# Substitutions in a nanobody designed against a YhbY family protein

The target is a YhbY family RNA-binding protein from Planctomycetota: MLDGKTARALRARANRLDAALTVGDGEPSESVLRHVSAVLDAQELVKVRVSTDDRDACHRVAAQLAENLGCELVQVVGRVAVLYRGATGGSAQPSAAS

The starting binder is a nanobody: QVQLQESGGGLVQAGGSLRLSCAASGTNFIIDIMGWYRQAPGKEREFVATIPEGREPLYADSVKGRFTISRDNAKNTVYLQMNSLKPEDTAVYYCAVRVLGPRSRFYWGQGTQVTVSS

Predicted complex (target, then binder):
């Protein structure tokens, strides 16, 4: 869950992000999930364009990505979903150092 | 530990081509997915292309049709063939890999400068 201050900061970052990737309007495949997960790991924030004429399909695919990847849906503007997955809490969870 | 070494950057005229390479080295690692990212001055680092082992690559919309990512698994090397270069492609290009394991690890190269003159 994103508070309003965090959501505003993330939308500002997204405005500075030019790149987007395009996915289809069906349920995200395992391959699509692997790609988007890797981009989230690399940069925390990603723009995903859903290739569809159907606004409801765009929102559905965005929600499916967020659910399957354990990430936040920051906003949907037109056919572009902004997804965010920051580092999970570092104090209580297994360390990423090794 | 994984170390990444990029090469192939440089100065090129608009419309020209460059081929970037990135070799991964180290011990006891298996690469899940390789990719290229870039950062222009004053902008956020952003996705260019990713390629999982044995799967189709994915490209940022702005580079589709101009850039081709490929990998040589025997050499643990990823390539980016950049054609029809534009001044807006000017950036430091970073190679990155995600390594398989219970704690998935992401490794970055040091970056290579690509400058496209008009």
């Amino acid at each position: 869950m994103l508070d309003g201050k965090t959501a505003r900061a993330l939308r500002a970052r997204a405005n500075r992000l030019d790149a987007a990737l395009t996915v289809g309007d069906g349920e995200p495949s395992e391959s699509v999930l692997r790609h988007v997960s890797a981009v989230l790991d690399a940069q925390e924030l990603v723009k995903v364009r859903v290739s569809t004429d159907d606004r409801d399909a765009c929102h559905r695919v965005a929600a499916q990505l967020a659910e399957n990847l354990g990430c936040e849906l920051v906003q949907v503007v037109g056919r572009v979903a902004v997804l965010y997955r920051g580092a999970t809490g570092g104090s209580a969870q297994p360390s990423a150092a090794s | 530990q994984v170390q990444l070494q990029e090469s192939g950057g440089g100065l090129v005229q608009a419309g020209g081509s460059l081929r970037l390479s990135c070799a991964a080295s180290g011990t006891n690692f298996i690469i899940d997915i390789m990719g290229w990212y870039r950062q222009a001055p004053g902008k956020e680092r952003e996705f260019v292309a990713t390629i999982p082992e044995g799967r189709e690559p994915l490209y940022a919309d702005s580079v589709k049709g101009r850039f081709t990512i490929s990998r040589d698994n025997a050499k643990n090397t990823v390539y980016l063939q950049m054609n029809s270069l534009k001044p807006e492609d000017t950036a430091v290009y970073y190679c990155a890999v995600r390594v398989l394991g219970p704690r998935s690890r992401f490794y970055w190269g040091q970056g290579t400068q690509v400058t496209v003159s008009s």

The site spans target helix residues R13, R16, S31, R34, H35, A38, V39 and D41 to Q43, strand residues L21, T22 and R49, and a loop from L17 to A20. All structures here are computed, and the verdicts on binding come from those models rather than from experiments.

Each trial modifies the reference, the best design so far, which is initially the starting nanobody. Substitutions are always in the binder, numbered sequentially along its chain rather than by an antibody scheme.

## 1. E53Q + R98Y

What does E53Q + R98Y do to CDR2 and CDR3 recognition? Predicted binding is far weaker, with no reliable pose. Binder E53 only grazes target R34, but R98 forms a hydrogen bond with target S37 and a salt bridge with D41. Tyrosine cannot supply that charge, a plausible cause of the loss.

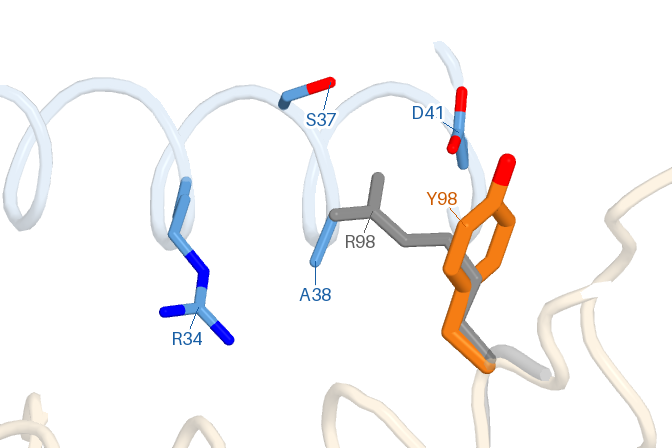
R98Y laid onto the reference pose near target R34, S37, A38 and D41, with the old side chain gray, the new one orange and target residues blue. In every panel, a dashed line is a polar contact in that particular model; only those that persist from model to model count as bonds in the text.

## 2. I51F + E56D

How does the CDR2 pair I51F + E56D fare? It is predicted to diminish binding sharply and cannot be placed with confidence. Binder I51 just brushes target H35, while E56 bonds to H35 through its backbone, which aspartate also has. The bulkier phenylalanine might distort the loop, but the contacts do not settle this.

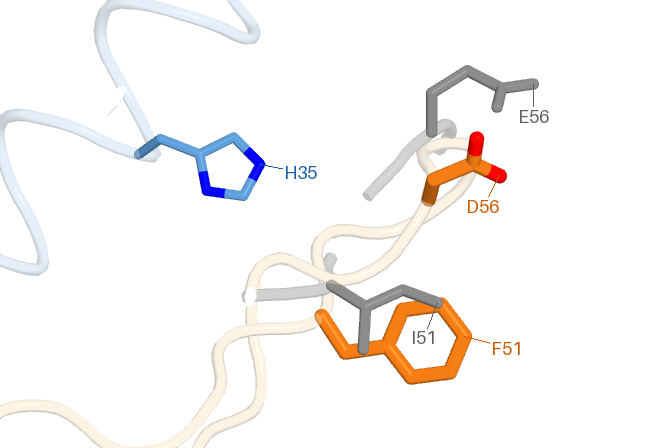
I51F and E56D beside target H35.

## 3. P52I + F106Y

What follows from P52I in CDR2 with F106Y in CDR3? Predicted binding falls steeply, and the nanobody docks differently. Binder P52 rests on target H35, and isoleucine reaches both R34 and H35. F106 lies against target D41 and A42, whereas Y106 makes backbone hydrogen bonds with S91 and Q93 in the target's tail, apparently a poor exchange.

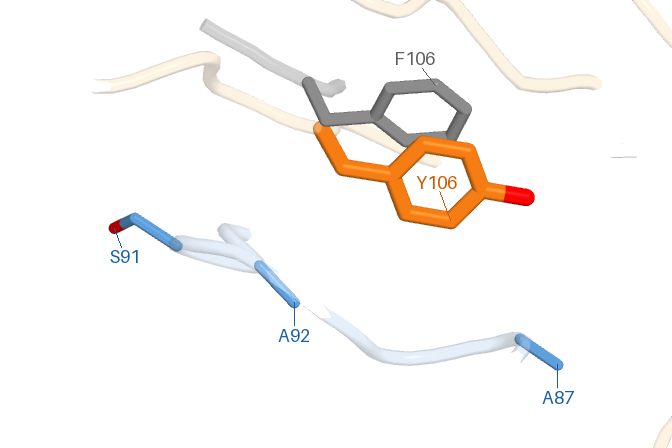
F106Y near target A87, S91 and A92, with the old binder laid onto the new pose.

## 4. T50R + P52H

How does CDR2 respond to T50R + P52H? Predicted binding is weaker. Binder T50 hydrogen-bonds to target H35, but the long arginine finds no stable partner. In a shifted pose, H52 leaves H35 to bond with and lean on target D41, and binder E53 gains a salt bridge to R34. These gains seem not to repay the lost hold on H35.

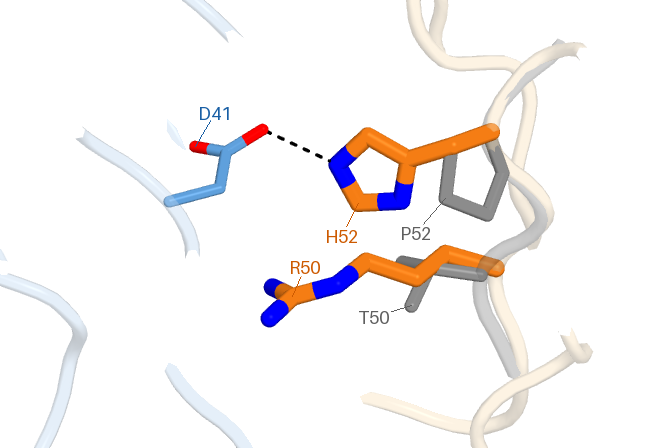
T50R and P52H with target D41, the old binder laid onto the new pose.

## 5. E53D + R103Y

What is the effect of E53D in CDR2 with R103Y in CDR3? Predicted binding is essentially unchanged. Either acid at 53 only skims target R34, and neither residue at 103 holds a lasting contact, which may explain the tolerance. The pose shifts, adding a backbone hydrogen bond from binder D32 to R34 and packing of binder D61 on target A20.

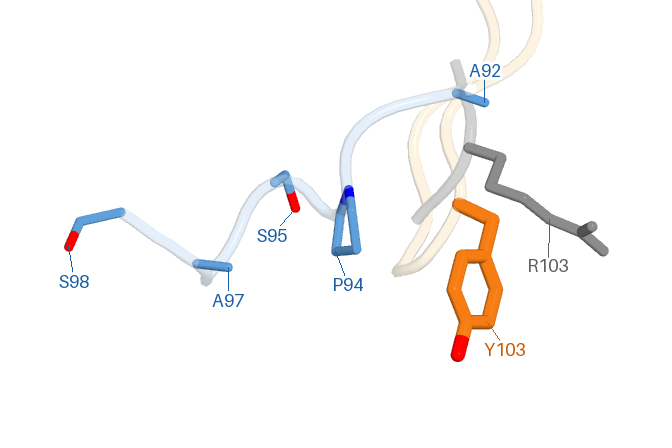
R103Y near target A92, P94, S95, A97 and S98.

## 6. R98H + R105T

What happens when CDR3 takes R98H + R105T? Predicted binding is much weaker, and no dependable pose emerges. Histidine is shorter than arginine and mostly neutral, so the salt bridge to target D41 is probably lost. Binder R105 has no consistent target contact, though it could support the loop. Either substitution may be responsible.

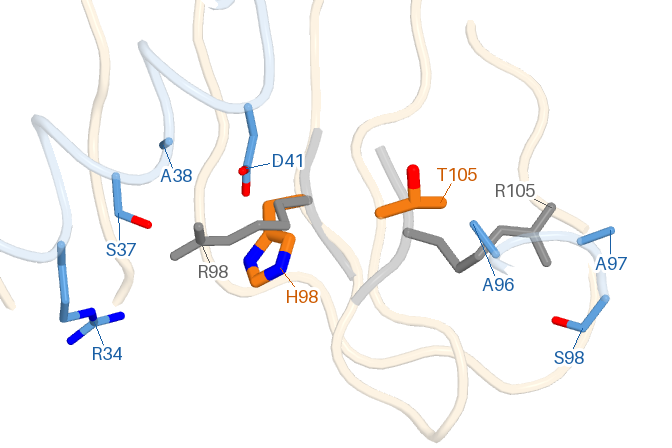
R98H and R105T laid onto the reference pose near target S37, D41 and A96 to S98.

## 7. Y59F + F106A

Where does Y59F + F106A leave the design? The pair is predicted to diminish binding greatly, leaving the pose uncertain. Binder Y59 in CDR2 scarcely meets target A20 and L21, and loses only a hydroxyl. Alanine at 106 removes the ring covering target D41 and A42, which looks the larger loss.

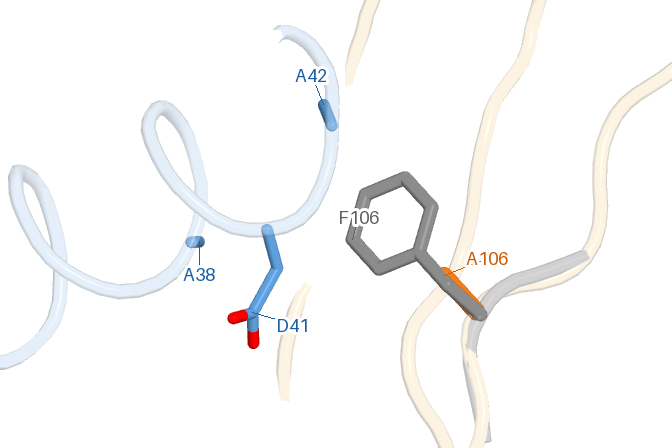
F106A laid onto the reference pose near target A38, D41 and A42.

## 8. L58F + R98T

How does L58F in CDR2 combine with R98T? Predicted binding drops heavily, without a credible pose. Binder L58 nestles against target L21 and H35, where a rigid ring may fit poorly. Threonine at 98 is uncharged and probably too short to reach arginine's partners, target S37 and D41.

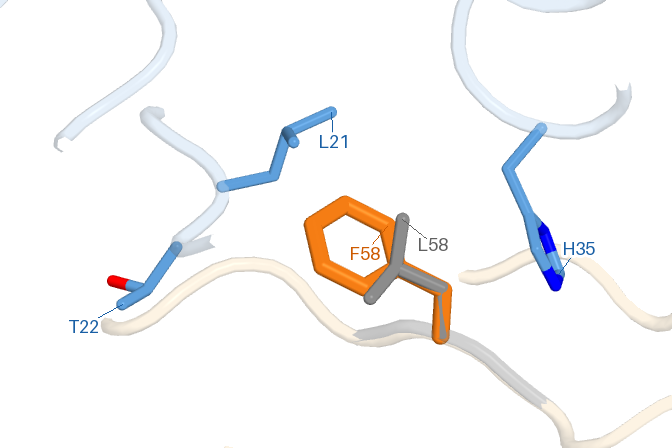
L58F laid onto the reference pose near target L21, T22 and H35.

## 9. R98Y + R103K

What comes of R98Y + R103K in CDR3? Predicted binding is far weaker, and the docking is unresolved. Lysine keeps the charge at 103, which has no stable target contact and accepts tyrosine in trial 5. Suspicion therefore falls on R98Y, shared with trial 1, which removes the salt bridge to target D41.

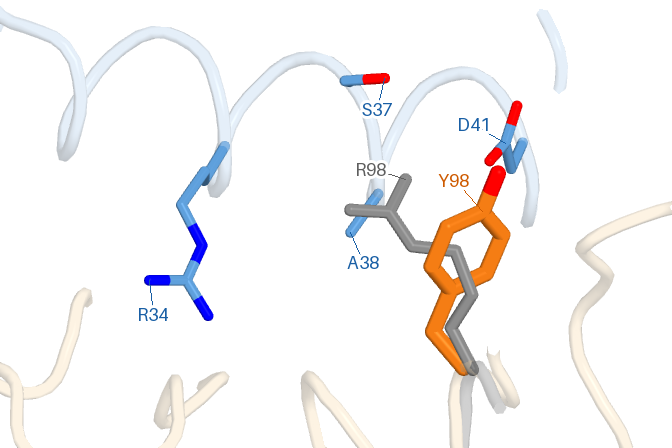
R98Y laid onto the reference pose near target R34, S37, A38 and D41.

## 10. L58R + R103W

What does L58R + R103W change? Predicted binding stays about level. Arginine at 58 gives up leucine's packing on target L21 and H35 and just grazes Q93, while W103, like R103, has no settled partner. As the pose shifts, binder framework residue Y37 bonds to the backbone of target A92, and binder F47 meets Q93. These tail contacts may compensate.

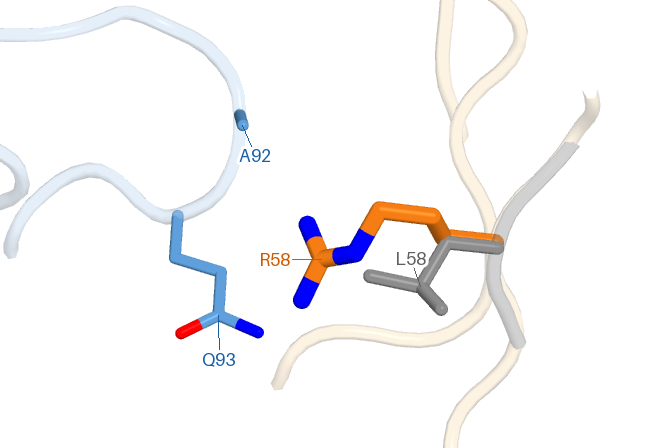
L58R near target A92 and Q93, with the old binder laid onto the new pose.

## 11. E53S + L58V

What results from E53S + L58V in CDR2? The pair is predicted to diminish binding. Serine, like glutamate, makes only glancing contact with target R34. The shorter valine loses L21 and H35 as the pose shifts, and this time no new contacts appear to offset the loss.

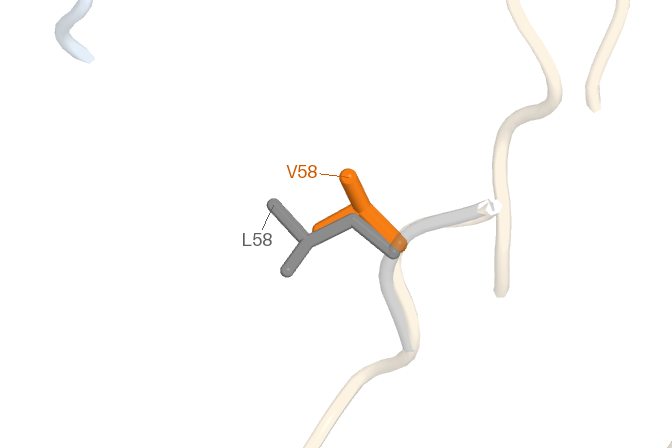
L58V with the old binder laid onto the new pose and no target residue close enough to draw.

## 12. P52D + R98H

How does P52D + R98H compare with the reference? Predicted binding is stronger, and this design becomes the reference.

Binder D52 keeps proline's packing on target H35 while adding a hydrogen bond to S31 and a salt bridge to R34. H98 replaces arginine's bonds to S37 and D41 with a hydrogen bond to D41. The pose shifts, bringing binder E46 against target D18 and binder D61 against A20. Since R98H also appears in the much weaker trial 6, the acid facing R34 is the likelier benefit, though it is not tested alone.

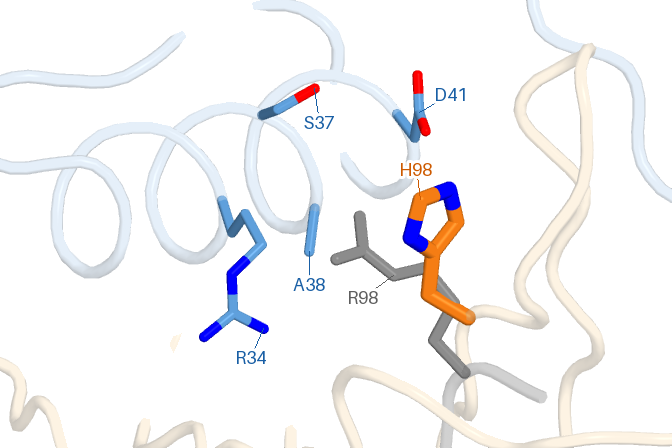
R98H near target R34, S37, A38 and D41.

## 13. I51A + D52G

What does I51A + D52G do to the new reference? Predicted binding is much weaker, with no trustworthy pose. Glycine removes the side chain through which binder D52 engages target S31, R34 and H35. Binder I51 hardly meets H35, but shrinking it beside a flexible glycine could also loosen CDR2.

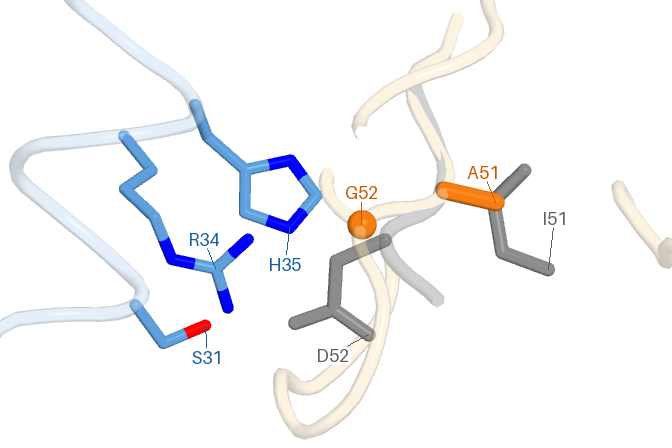
I51A and D52G laid onto the reference pose near target S31, R34 and H35.

## 14. D32N + L58K

How does D32N in CDR1 fare with L58K? The pair is predicted to diminish binding severely, and no clear pose is found. Asparagine cannot keep binder D32's salt bridge to target R34, and lysine puts a charge where leucine packs on L21 and H35. Arginine is tolerated at 58 in trial 10, so that charge alone may not explain the result.

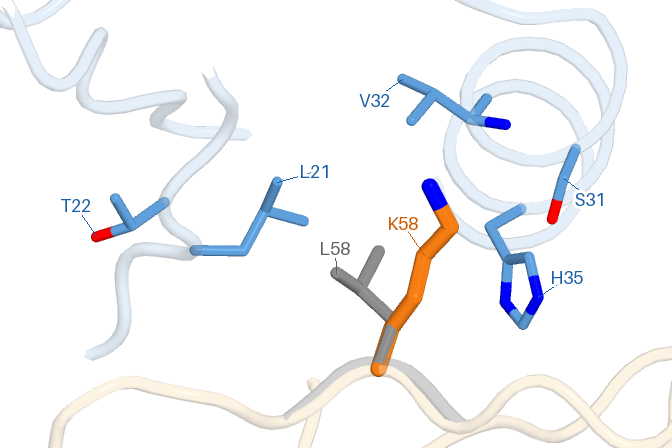
L58K laid onto the reference pose near target L21, T22, S31, V32 and H35.

## 15. D32S + I51G

What is the outcome of D32S + I51G? Predicted binding weakens greatly. Serine reduces the salt bridge with target R34 to a hydrogen bond, while G51 stays at the fringe of H35. The pose shifts, and binder W108 bonds to the backbone of target A92. However, binder I33, E46 and D52 lose contacts with target H35, D18 and S31, respectively, suggesting a broadly loosened interface.

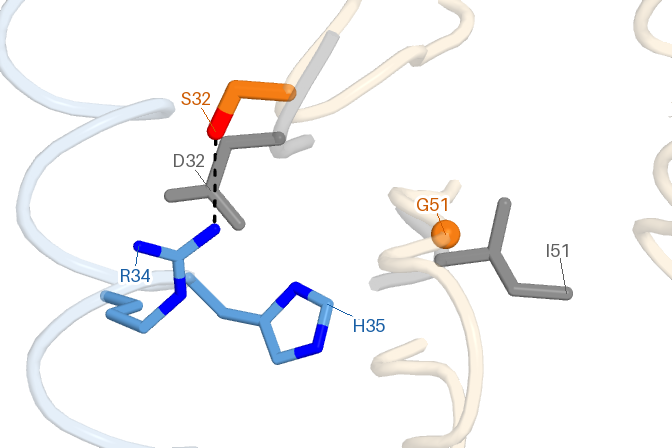
D32S and I51G near target R34 and H35.

## 16. I51L + L58D

What happens with I51L + L58D in CDR2? Predicted binding is far weaker, and the pose is indeterminate. Aspartate is a poor stand-in for leucine against hydrophobic target L21 and the H35 ring. Position 51 only brushes H35, yet every trial altering it fares badly, so isoleucine may help shape the loop.

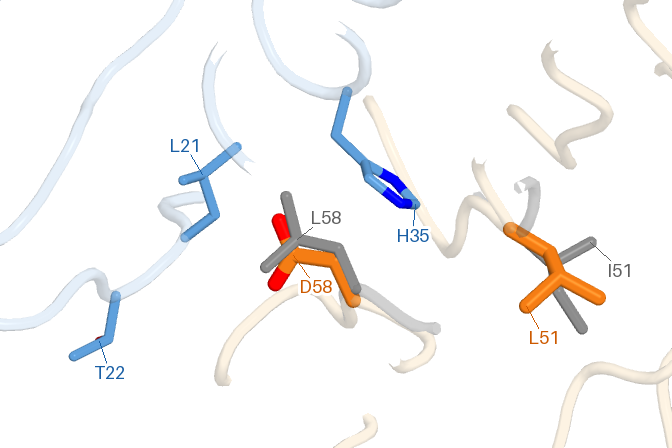
I51L and L58D laid onto the reference pose near target L21, T22 and H35.

## 17. T50N + L58H

How does the reference take T50N + L58H? Predicted binding declines sharply. Binder N50 keeps threonine's hydrogen bond to target H35, adding packing and a bond to its backbone. H58 retains the L21 and H35 packing and also bonds to H35. But the pose shifts: binder E46 loses its packing on target D18, and binder D61 loses L21 and the T22 backbone. Local gains seem to cost framework contacts.

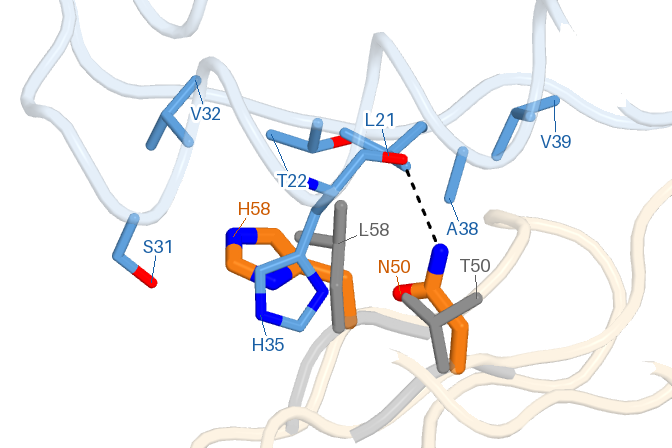
T50N and L58H near target L21, T22, H35, A38 and V39.

## 18. I33P + F106N

What follows from I33P in CDR1 with F106N? The pair is predicted to diminish binding substantially. Binder I33 lies across target R34, H35 and A38, whereas proline only grazes R34. The small, polar N106 hardly reaches target D41 and A42. Binder D32 also loses its R34 salt bridge, and binder E46 its packing and hydrogen bond at D18. Both hydrophobic side chains may help seat the nanobody.

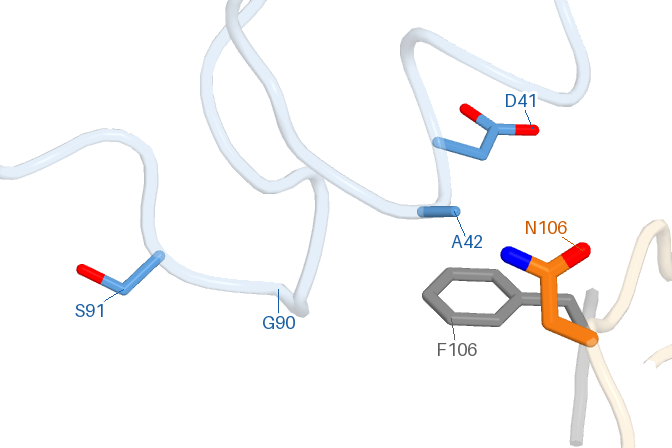
F106N near target D41, A42, G90 and S91.

## 19. E56D + F106L

What does E56D + F106L do? It is predicted to boost binding and becomes the reference. Binder D56 keeps the backbone hydrogen bond to target H35 and adds a bond to S31, which the shorter acid may reach more neatly. L106 preserves the packing on D41 and A42, so an aromatic ring is not required. The two contributions cannot be separated, but the result points toward I51F as the problem in trial 2.

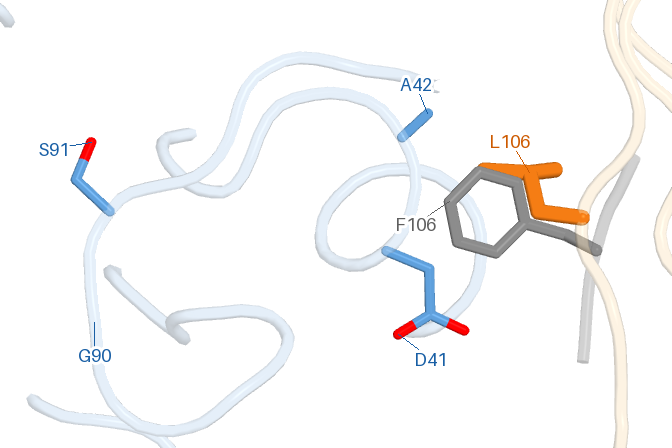
F106L near target D41, A42, G90 and S91.

## What the target wants from a binder

The best design carries P52D + E56D + R98H + F106L, with a confidently modelled interface and far stronger predicted binding than the start: QVQLQESGGGLVQAGGSLRLSCAASGTNFIIDIMGWYRQAPGKEREFVATIDEGRDPLYADSVKGRFTISRDNAKNTVYLQMNSLKPEDTAVYYCAVHVLGPRSRLYWGQGTQVTVSS

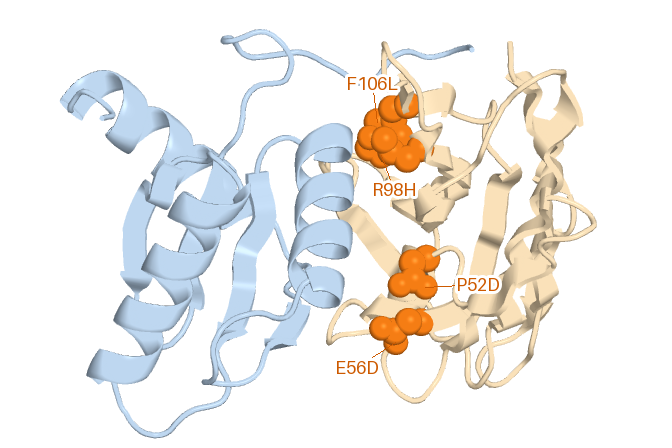
The final complex, with the target pale blue, the binder pale orange and side chains that differ from the start as orange spheres.

The predictions favor acids around target S31 and R34: binder D32, D52 and E53 pair with R34, and D56 bonds to S31. They favor a small hydrogen-bonding T50 at target H35, with hydrophobic I33 covering H35 and A38, and L58 covering L21 and H35. At target D41, arginine or histidine can serve at binder position 98, and the final H98 packs on A38 and D41. Leucine or phenylalanine suits 106, over D41 and A42.

The binder's framework, never substituted here, carries much of the remaining interface. F47 covers target L21 and V39, Y37 and W108 meet A42, E46 lies along L17 to A19, and D61 grips A20 to T22 and R49. Binder K43 pairs with target D18, and E44 with R13 and R16.

Because substitutions come in pairs, the cautions are inferences. The predictions disfavor neutralizing binder D32, replacing I51, stripping the side chain from 52, putting tyrosine or threonine at 98, using small or polar residues at 106, and adding bonds to target H35 at the framework's expense.